How does a binder hold a surface where greasy side chains, positive charges and exposed backbone lie side by side? The first need covering, the second need water or a partner, and the third needs hydrogen bonds at the right distance and angle. That was the problem posed by a site on a DUF493 family protein from Apibacter muscae, and the binder facing it was a nanobody. Nothing here was measured: every structure and every effect on binding is a computed prediction.

The target sequence was: MSNNEINSKDINNKNSEEFYDKLKIQLDESNTLPGKYMFKFIVPTESSKIAKIQKIFEFASPTFSMRDSKNNKYTSISVNIYAVDSTSIINYYKEVSLIEGVMML

The starting nanobody was: QVQLQESGGGLVQAGESLRLSCAASGGTFDIRAMGWFRQAPGKEREFVASIGVIDGSTYAMDFVKGRFTISRDNSKNTLYLQMNSLKPEDTAVYYCAALNMQSERLDRSGYAYWGQGTQVTVSS

Folding the sequences together gives this model.
């Protein structure tokens, strides 16, 4: 969550879908899948939000790497998986996007 | 190579507004987030706000306290910082920066690409 900023997550759903469409095309054209893929997320440092990310990826054989900010307000989470196709990657982004306060990188 | 060019800085009186712009060009698909930093004379460069490329999510520091709004125009690869209710303490060089795909941090050390900066001066 932004601290005193009421500038909530600037959700332009049309722009997000356009980005996912472009990402899917790039992933398919890269010929890197099936293969390793790294997600990076930033969340407020709350055990519930971290647990939601862990749950989303629980069956993907994930490797997590986490780092708290200097003031412990935010946690950076890297998730490495073996992704079978671009559709699975997009679906993970969409699932994580439902977590309030998440920033997806 | 990603190139970032800031504009919109200037001299204003306290209480006024400015809108900063940052145009991104080059291999911009490598960018995961864009953000603003500022550096007052004799101080370290400090994070102001950032926006994620995938979902437009934003993160801003407490010291801007509802006065600054970050936004991005995806069609133009342009980042904005709307600065309202400006104070003399906001006087600084403002830098646009971009976080690339390999970055593991959100602080200054994680941003790989930087603009040359634009001066904002707020007189009382």
């Amino acid at each position: 969550m932004s601290n005193n900023e009421i500038n909530s997550k600037d959700i332009n759903n049309k722009n997000s879908e356009e980005f996912y469409d472009k990402l899917k095309i790039q992933l398919d054209e890269s010929n890197t899948l099936p293969g390793k893929y790294m997600f990076k997320f930033i969340v407020p440092t709350e055990s519930s939000k971290i647990a939601k990310i862990q749950k989303i990826f629980e069956f993907a054989s994930p490797t997590f790497s986490m780092r708290d900010s200097k003031n412990n307000k935010y946690t950076s989470i890297s998730v490495n998986i073996y992704a079978v196709d671009s559709t699975s990657i997009i679906n993970y982004y969409k699932e994580v996007s439902l977590i309030e306060g998440v920033m997806m990188l | 190579q990603v190139q970032l060019q800031e504009s919109g800085g200037g001299l204003v009186q306290a209480g006024e507004s400015l809108r900063l712009s940052c145009a991104a060009s080059g291999g911009t698909f490598d960018i995961r987030a864009m953000g603003w930093f500022r550096q007052a004379p004799g101080k370290e460069r400090e994070f102001v706000a950032s926006i994620g490329v995938i979902d437009g999510s934003t993160y801003a520091m407490d010291f801007v306290k509802g006065r600054f709004t970050i936004s991005r125009d995806n069609s133009k690869n342009t980042l904005y910082l709307q600065m309202n209710s400006l104070k003399p303490e906001d006087t600084a060089v403002y830098y646009c920066a971009a976080l690339n795909m390999q970055s593991e941090r959100l602080d200054r050390s994680g941003y790989a690409y930087w603009g040359q900066g634009t001066q904002v001066t707020v007189s009382s």

Residues are numbered sequentially along each chain, without an antibody numbering scheme. Every swap was made in the nanobody, and each mutant was built from and compared with the baseline, the best design up to that point.

The first mutant changed serine 57 to threonine, in CDR2, and predicted affinity increased greatly. The starting design could not be placed reliably on the target. Now Thr57 lay against the target's Val102 and Met103 and hydrogen-bonded to the Val102 backbone. Threonine keeps serine's hydroxyl and adds a methyl group, which plausibly let it serve both the polar backbone and the greasy side chains of this loop. This mutant became the baseline.

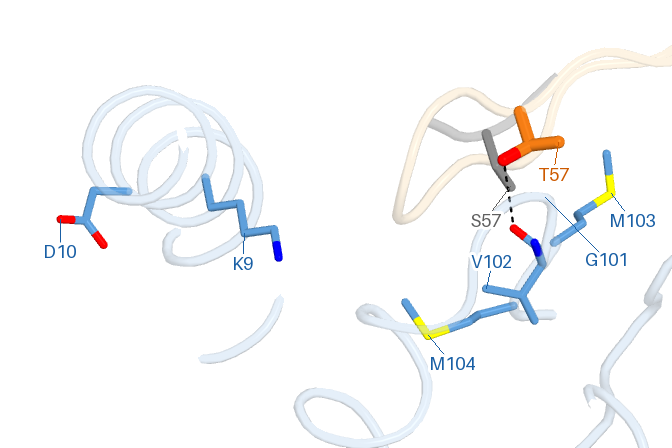
Serine 57 to threonine, with the old side chain in gray, the new one in orange, and target residues including Val102 and Met103 in blue. These views use one predicted model apiece and draw its polar contacts as dashes; the discussion ignores those that don't recur across predictions.

Aspartate 55 to phenylalanine in CDR2, together with leucine 106 to alanine in CDR3, was predicted to impair binding. Asp55 had rested on the target's Met104, and the ring reached Tyr20 and Tyr93 as well. Leu106 had covered the target's Ile42, which alanine only grazed. The nanobody also sat differently, so the loss could not be assigned to either swap. Neither was kept.

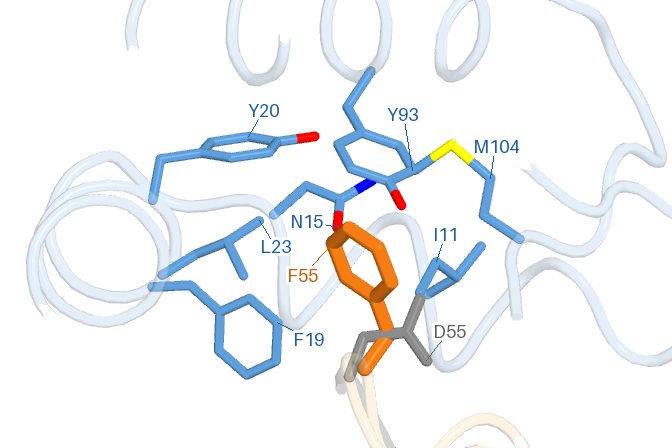
Aspartate 55 to phenylalanine near target Tyr20, Tyr93 and Met104, with the old binder laid onto the new pose.

With phenylalanine 29 to leucine, in CDR1, predicted affinity decreased sharply. Phe29 had nestled among Phe19, Lys22, Leu23 and Gln26 on a target helix, and without it no dependable binding arrangement emerged. Leucine is hydrophobic too, so the helix probably called for the breadth of an aromatic ring. Phe29 stayed.

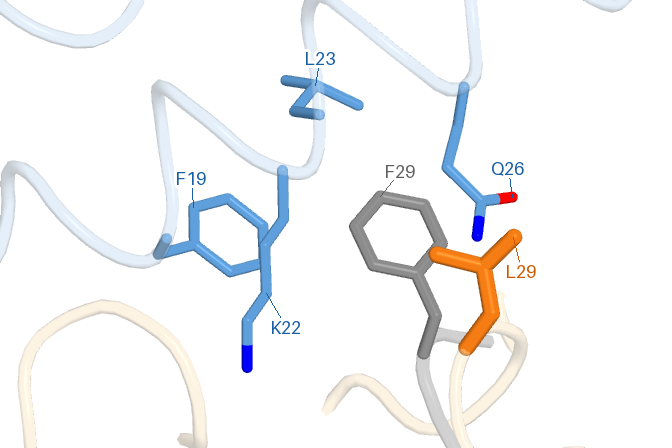
Phenylalanine 29 to leucine, laid onto the earlier pose beside target Phe19, Lys22, Leu23 and Gln26.

Pairing phenylalanine 29 to leucine with leucine 106 to phenylalanine was expected to reduce affinity severely. The original residues had touched the target's helix and Ile42, respectively, whereas the mutant found no convincing position. A ring at 106 thus failed to make up for the one removed at 29, though its own effect remained unknown. The baseline stood.

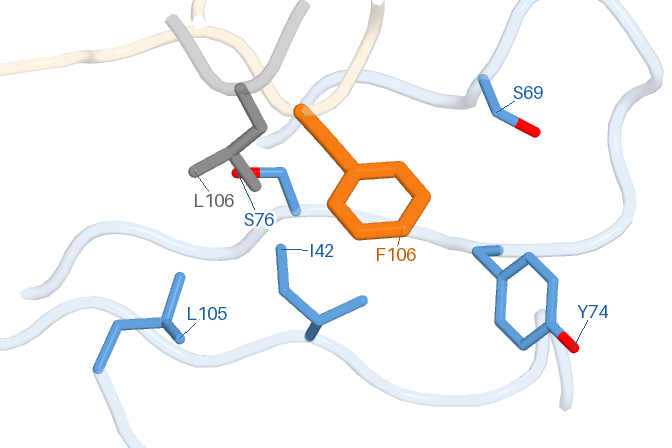
Leucine 106 to phenylalanine, with target Ile42, Tyr74 and Ser76.

Isoleucine 54 to arginine in CDR2 and methionine 101 to threonine in CDR3 brought a large decrease in predicted affinity. Ile54 had sat against the target's Phe19, Tyr20 and Met104, while Met101 only brushed its Lys40. The mutant could no longer be placed with confidence and was dropped. Putting a charge into that greasy patch was a likely cause, although the swaps were not separated.

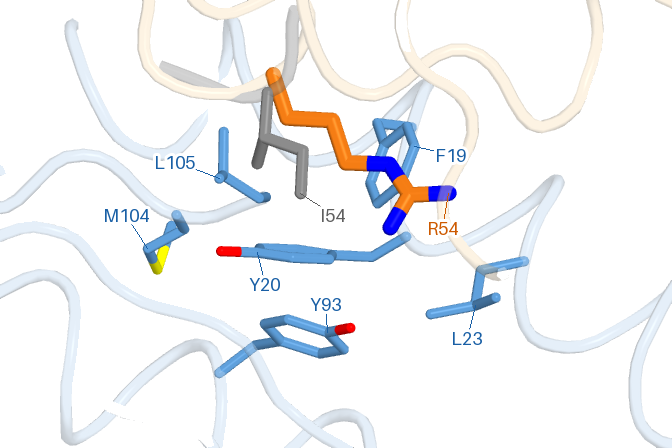
Isoleucine 54 to arginine, laid onto the earlier pose near target Phe19, Tyr20 and Met104.

Changing isoleucine 51 to tryptophan, in CDR2, was predicted to impair binding badly. Ile51 had made only glancing contact with the target's Met103, yet the swap left no credible complex. Lost contact hardly explained this; perhaps the bulky indole disturbed the nanobody's own packing. Isoleucine was retained.

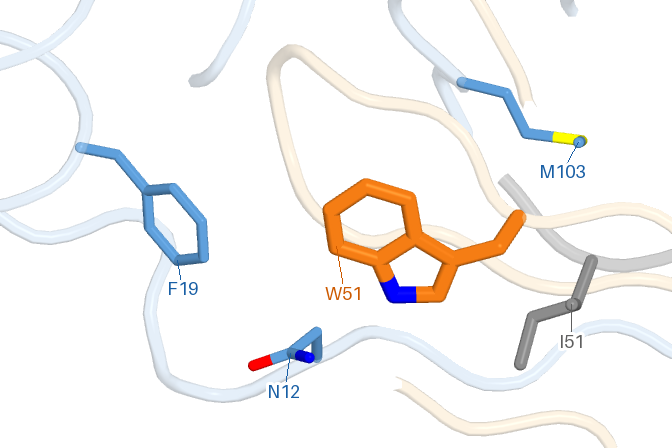
Isoleucine 51 to tryptophan, with target Asn12, Phe19 and Met103.

Two CDR3 swaps came next, glutamate 104 to aspartate and aspartate 107 to glutamate, and predicted affinity increased. Glu104 had scarcely reached the target's Lys40. The shorter Asp104 formed a salt bridge with its Arg67 and hydrogen bonds to Arg67 and Ser76. Asp107 had lacked a steady partner, but the longer Glu107 also paired with Arg67 and made backbone-mediated hydrogen bonds to the target's Lys70 and Tyr74. Elsewhere, Asp55 gained a bond to the backbone of target Met104. Net charge was unchanged, so the benefit presumably came from where the carboxylates sat. Both swaps entered the baseline.

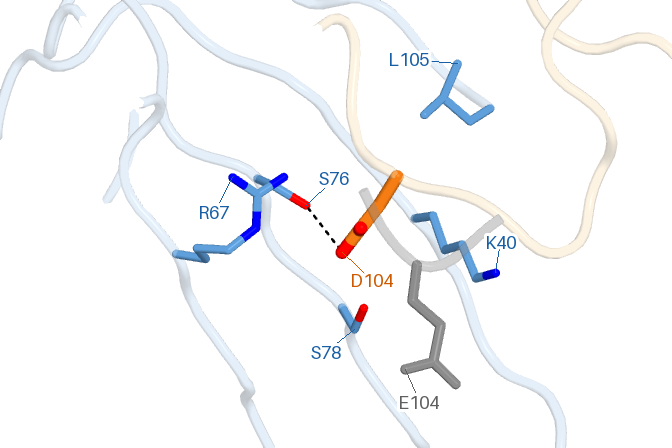
Glutamate 104 to aspartate near target Lys40, Arg67 and Ser76, with the old binder laid onto the new pose.

Aspartate 55 to asparagine, combined with arginine 105 to threonine in CDR3, was expected to enhance affinity. Asn55 still lay on the target's Met104 and now bonded to the backbones of both Val102 and Met104. An amide can donate hydrogen bonds to carbonyls, as a carboxylate cannot. Arg105 had pressed against the target's Arg67, and the small, neutral threonine touched it only lightly, probably easing repulsion. The nanobody's framework Asn74 also gained a bond to target Asn15, while Asp104 stopped packing against target Ser76. Either swap might have supplied the benefit, and both were carried forward.

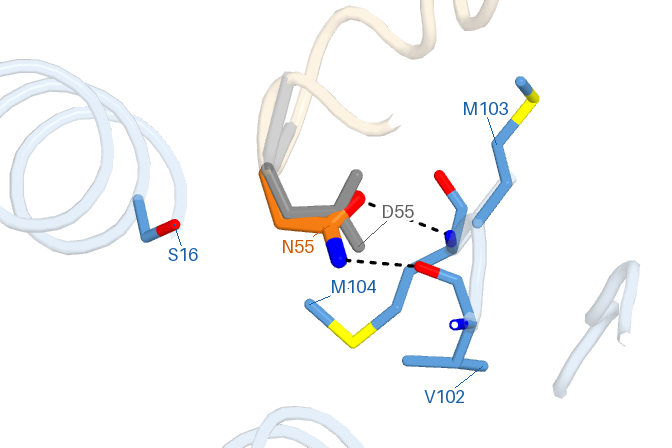
Aspartate 55 to asparagine, with target Val102, Met103 and Met104.

For arginine 32 to histidine in CDR1 plus threonine 57 to histidine, predicted affinity decreased steeply. Arg32 had spanned the target's Phe19 and Leu105, but histidine reached only Leu105. His57 kept threonine's packing partners, yet its hydrogen bond moved from the backbone of target Val102 to that of Gly101. The nanobody's Asn74 also lost its bond to target Glu18. Less cover on Phe19 and a shifted bond may both have mattered, and the mutant was set aside.

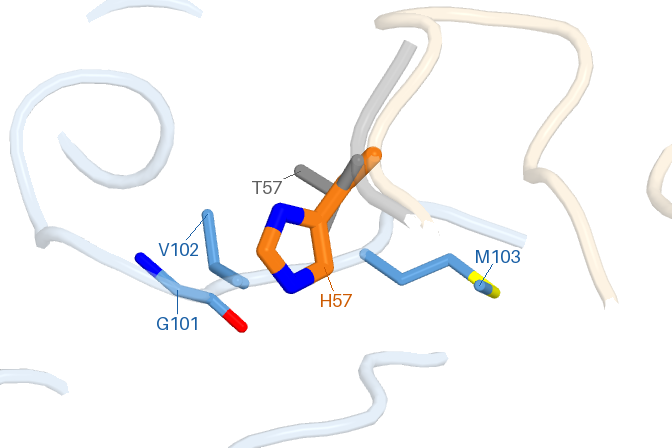
Threonine 57 to histidine, with target Gly101, Val102 and Met103.

The mutant carrying phenylalanine 29 to leucine and leucine 106 to arginine was predicted to impair binding greatly. On the target helix, Leu29 held only Lys22, giving up Phe19 and Gln26. Leu106 had contacted the target's Ile42, Tyr74 and Met103, with a backbone hydrogen bond to Tyr74, and arginine preserved only the Tyr74 packing. Other contacts came and went, but thinner hydrophobic cover at both sites seemed the simplest explanation. The baseline was unchanged.

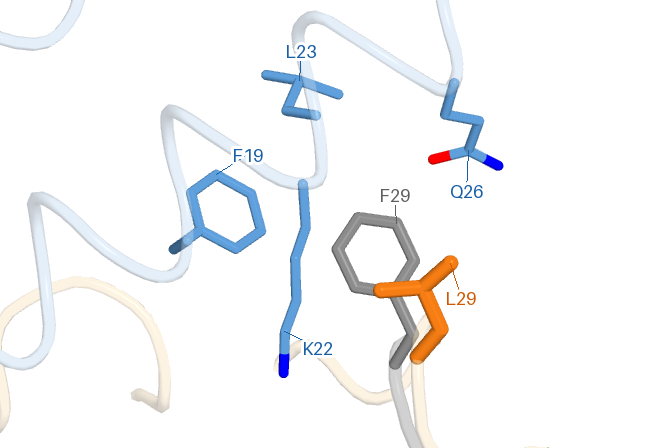
Phenylalanine 29 to leucine, with target Phe19, Lys22, Leu23 and Gln26.

Phenylalanine 29 to tryptophan, with serine 109 to glycine in CDR3, left predicted affinity about the same. Trp29 kept the contacts on the target helix, added Leu23 and hydrogen-bonded to Gln26, while the nanobody's Asn74 lost its bond to target Glu18. Position 109 had no lasting contact in either form. Another aromatic ring therefore seemed acceptable at 29, but the pair offered no advantage and was not adopted.

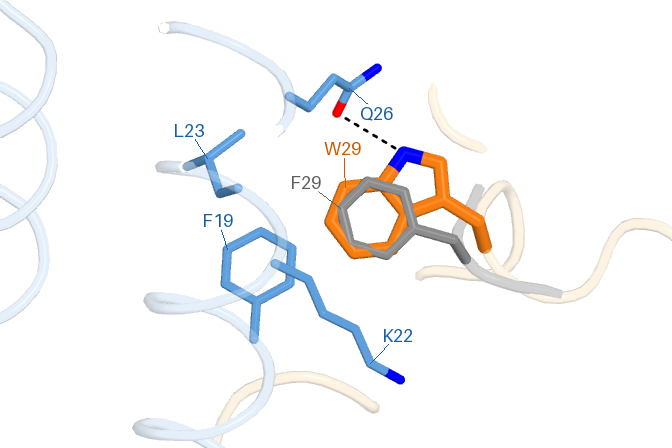
Phenylalanine 29 to tryptophan, with target Phe19, Lys22, Leu23 and Gln26.

Swapping alanine 33 to tryptophan in CDR1 and serine 103 to asparagine in CDR3 was expected to reduce affinity substantially. Both original residues had only skimmed the target. Trp33 now leaned on its Met103 and Leu105, and Asn103 made a backbone hydrogen bond to its Lys40. However, although contacts were added along the target helix, Ile54, Asn55 and Thr57 each lost an interaction with the target's last few residues. The indole may have crowded CDR2 away from them. Neither swap was kept.

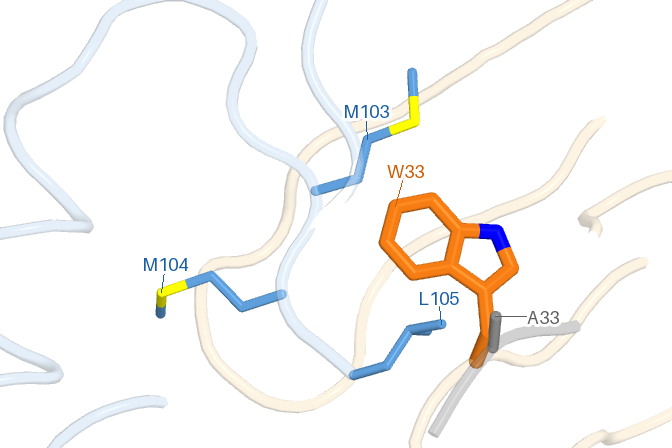
Alanine 33 to tryptophan, with target Met103, Met104 and Leu105.

When glycine 52 to methionine in CDR2 accompanied aspartate 104 to glutamine, predicted affinity decreased. The nanobody took up a different position, with residue 52 brushing the target's Leu105 instead of Met103. Residue 104 gave up its salt bridge to target Arg67 and its bond to Ser76, settling against Lys36 and Asn80. Added bulk or lost charge could have driven the move, and the baseline stayed in place.

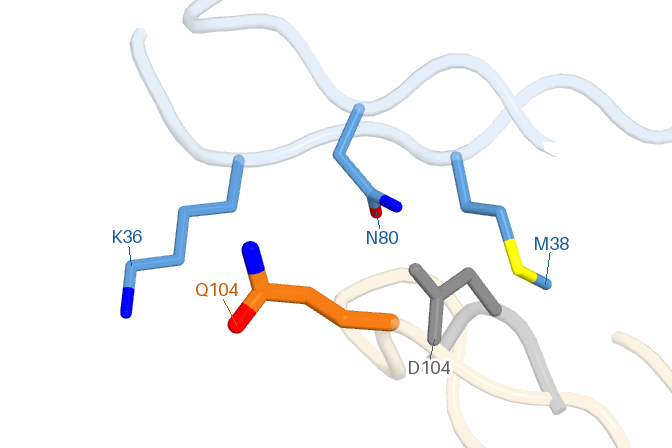
Aspartate 104 to glutamine near target Lys36, Met38 and Asn80, with the old binder laid onto the new pose.

Within CDR2, isoleucine 51 to leucine and tyrosine 59 to lysine were together predicted to impair binding severely. Position 51 remained at the fringe of the target's Met103. Lys59 preserved tyrosine's bond to the backbone of target Gly101 and its contact with Met103, but left Ile42. The nanobody's Ile54, Asn55 and Asn74 each lost a contact too. A flexible, charged chain was probably a poor substitute for the ring, although the leucine could have contributed. Both were discarded.

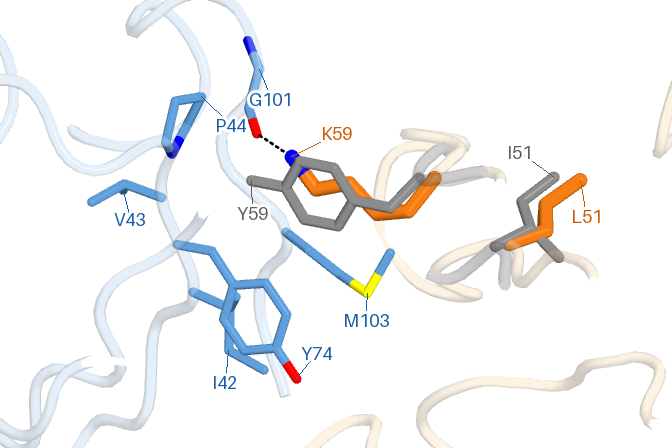
Tyrosine 59 to lysine and isoleucine 51 to leucine, with target Ile42, Gly101 and Met103.

Glutamine 102 to glutamate, in CDR3, made no appreciable difference to predicted affinity. Either residue used its backbone to hydrogen-bond to the target's Lys40, and the new charge formed no salt bridge. A main-chain contact would plausibly be indifferent to such a swap. The baseline kept glutamine.

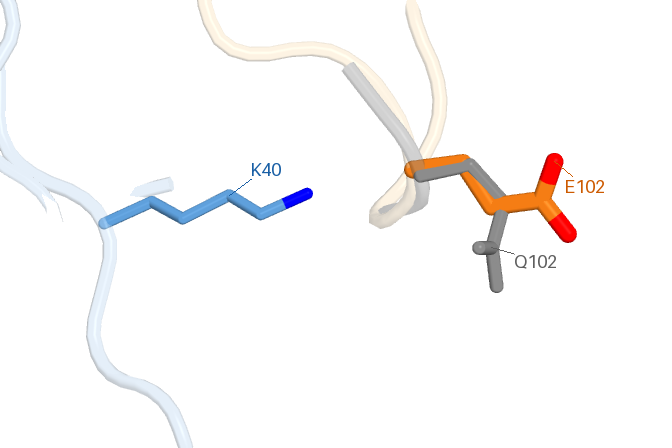
Glutamine 102 to glutamate, beside target Lys40.

After isoleucine 31 to leucine, in CDR1, expected affinity was essentially unchanged. Neither isomer engaged the target steadily, and a lost contact between the nanobody's Leu99 and the target's Leu105 carried no evident cost. The swap was not taken up.

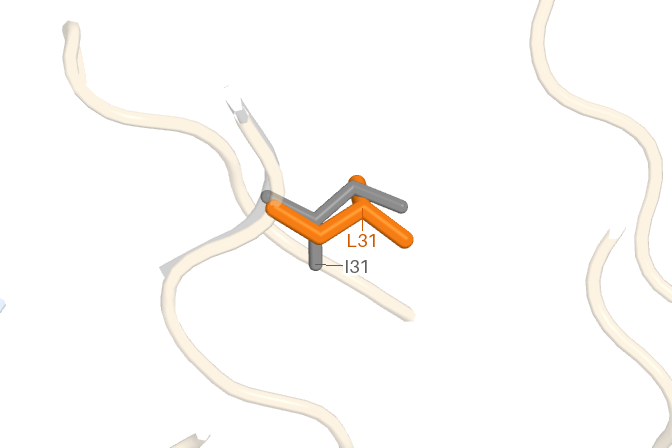
Isoleucine 31 to leucine, with no target residue close enough to be drawn.

Threonine 57 to aspartate with aspartate 104 to threonine decreased predicted affinity by a wide margin. Asp57 still bonded to the backbone of target Val102 but no longer rested on Gly101, and nearby Asn55 lost its bond to target Met104. Thr104 kept the backbone bond to target Ser76 and touched Lys40, but the Arg67 salt bridge was gone. In effect, a charge had left a positive partner for a greasy loop, which was probably costly at both ends. The baseline remained.

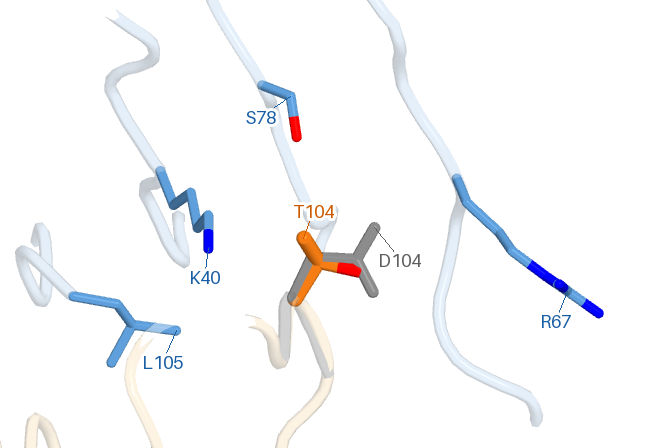
Aspartate 104 to threonine, with target Lys40, Arg67, Ser78 and Leu105.

Tyrosine 59 to phenylalanine, alongside leucine 99 to proline in CDR3, was expected to reduce affinity. Phe59 added contacts with the target's Val43 and Pro44 but had no hydroxyl to bond to the Gly101 backbone. Pro99 lost leucine's contact with target Leu105. The nanobody's Arg32 gained a bond to the Leu105 backbone, while its Ile54, Asn55 and Asn74 each lost an interaction. The missing hydroxyl or proline's constraint on the loop could have been responsible, and neither swap was retained.

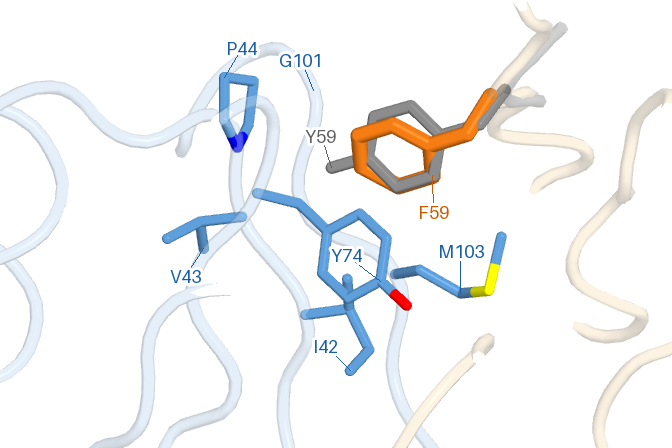
Tyrosine 59 to phenylalanine, with target Ile42, Val43, Pro44 and Gly101.

The best design overall thus carried serine 57 to threonine, glutamate 104 to aspartate, aspartate 107 to glutamate, aspartate 55 to asparagine and arginine 105 to threonine. Its predicted affinity was far above that of the start, and its interface was modelled with confidence.

Its sequence was: QVQLQESGGGLVQAGESLRLSCAASGGTFDIRAMGWFRQAPGKEREFVASIGVINGTTYAMDFVKGRFTISRDNSKNTLYLQMNSLKPEDTAVYYCAALNMQSDTLERSGYAYWGQGTQVTVSS

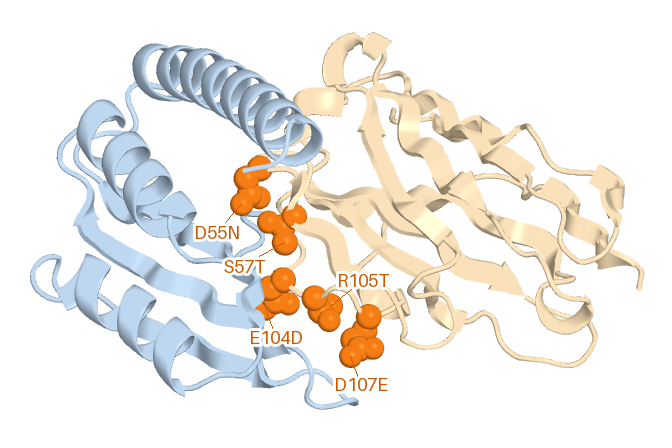
The whole final complex, with the target in pale blue, the binder in pale orange and the side chains that differ from the start as orange spheres.

What, then, did this target want? Against its helix, the predictions favored an aromatic ring at binder position 29, with Arg32 and a hydrophobic Ile54 covering the target's Phe19 and Leu105. Along the target's Gly101 to Met104, they favored neutral side chains that could both pack and hydrogen-bond to backbone: Asn55, Thr57 and Tyr59, of which only threonine's benefit was isolated. In CDR3 they favored Asp104 facing target Arg67, a small neutral residue at 105, Leu106 over target Ile42, Tyr74 and Met103, and Glu107 reaching the backbone of target Lys70. Backbone bonds from binder residues 101 and 102 to target Lys40 added support, as did framework Asp62 with target Lys73 and Asn74 with target Asn15 and Glu18.

The predictions argued directly against leucine at 29 and tryptophan at 51. Less directly, since those swaps came in pairs, they discouraged charge at 54, 57, 59 or 106, bulk at 33 or 52, a positive residue beside the target's Arg67, and removal of the acid at 104. New contacts alone did not assure a predicted gain, and the favored changes were mostly modest adjustments of length, branching and charge.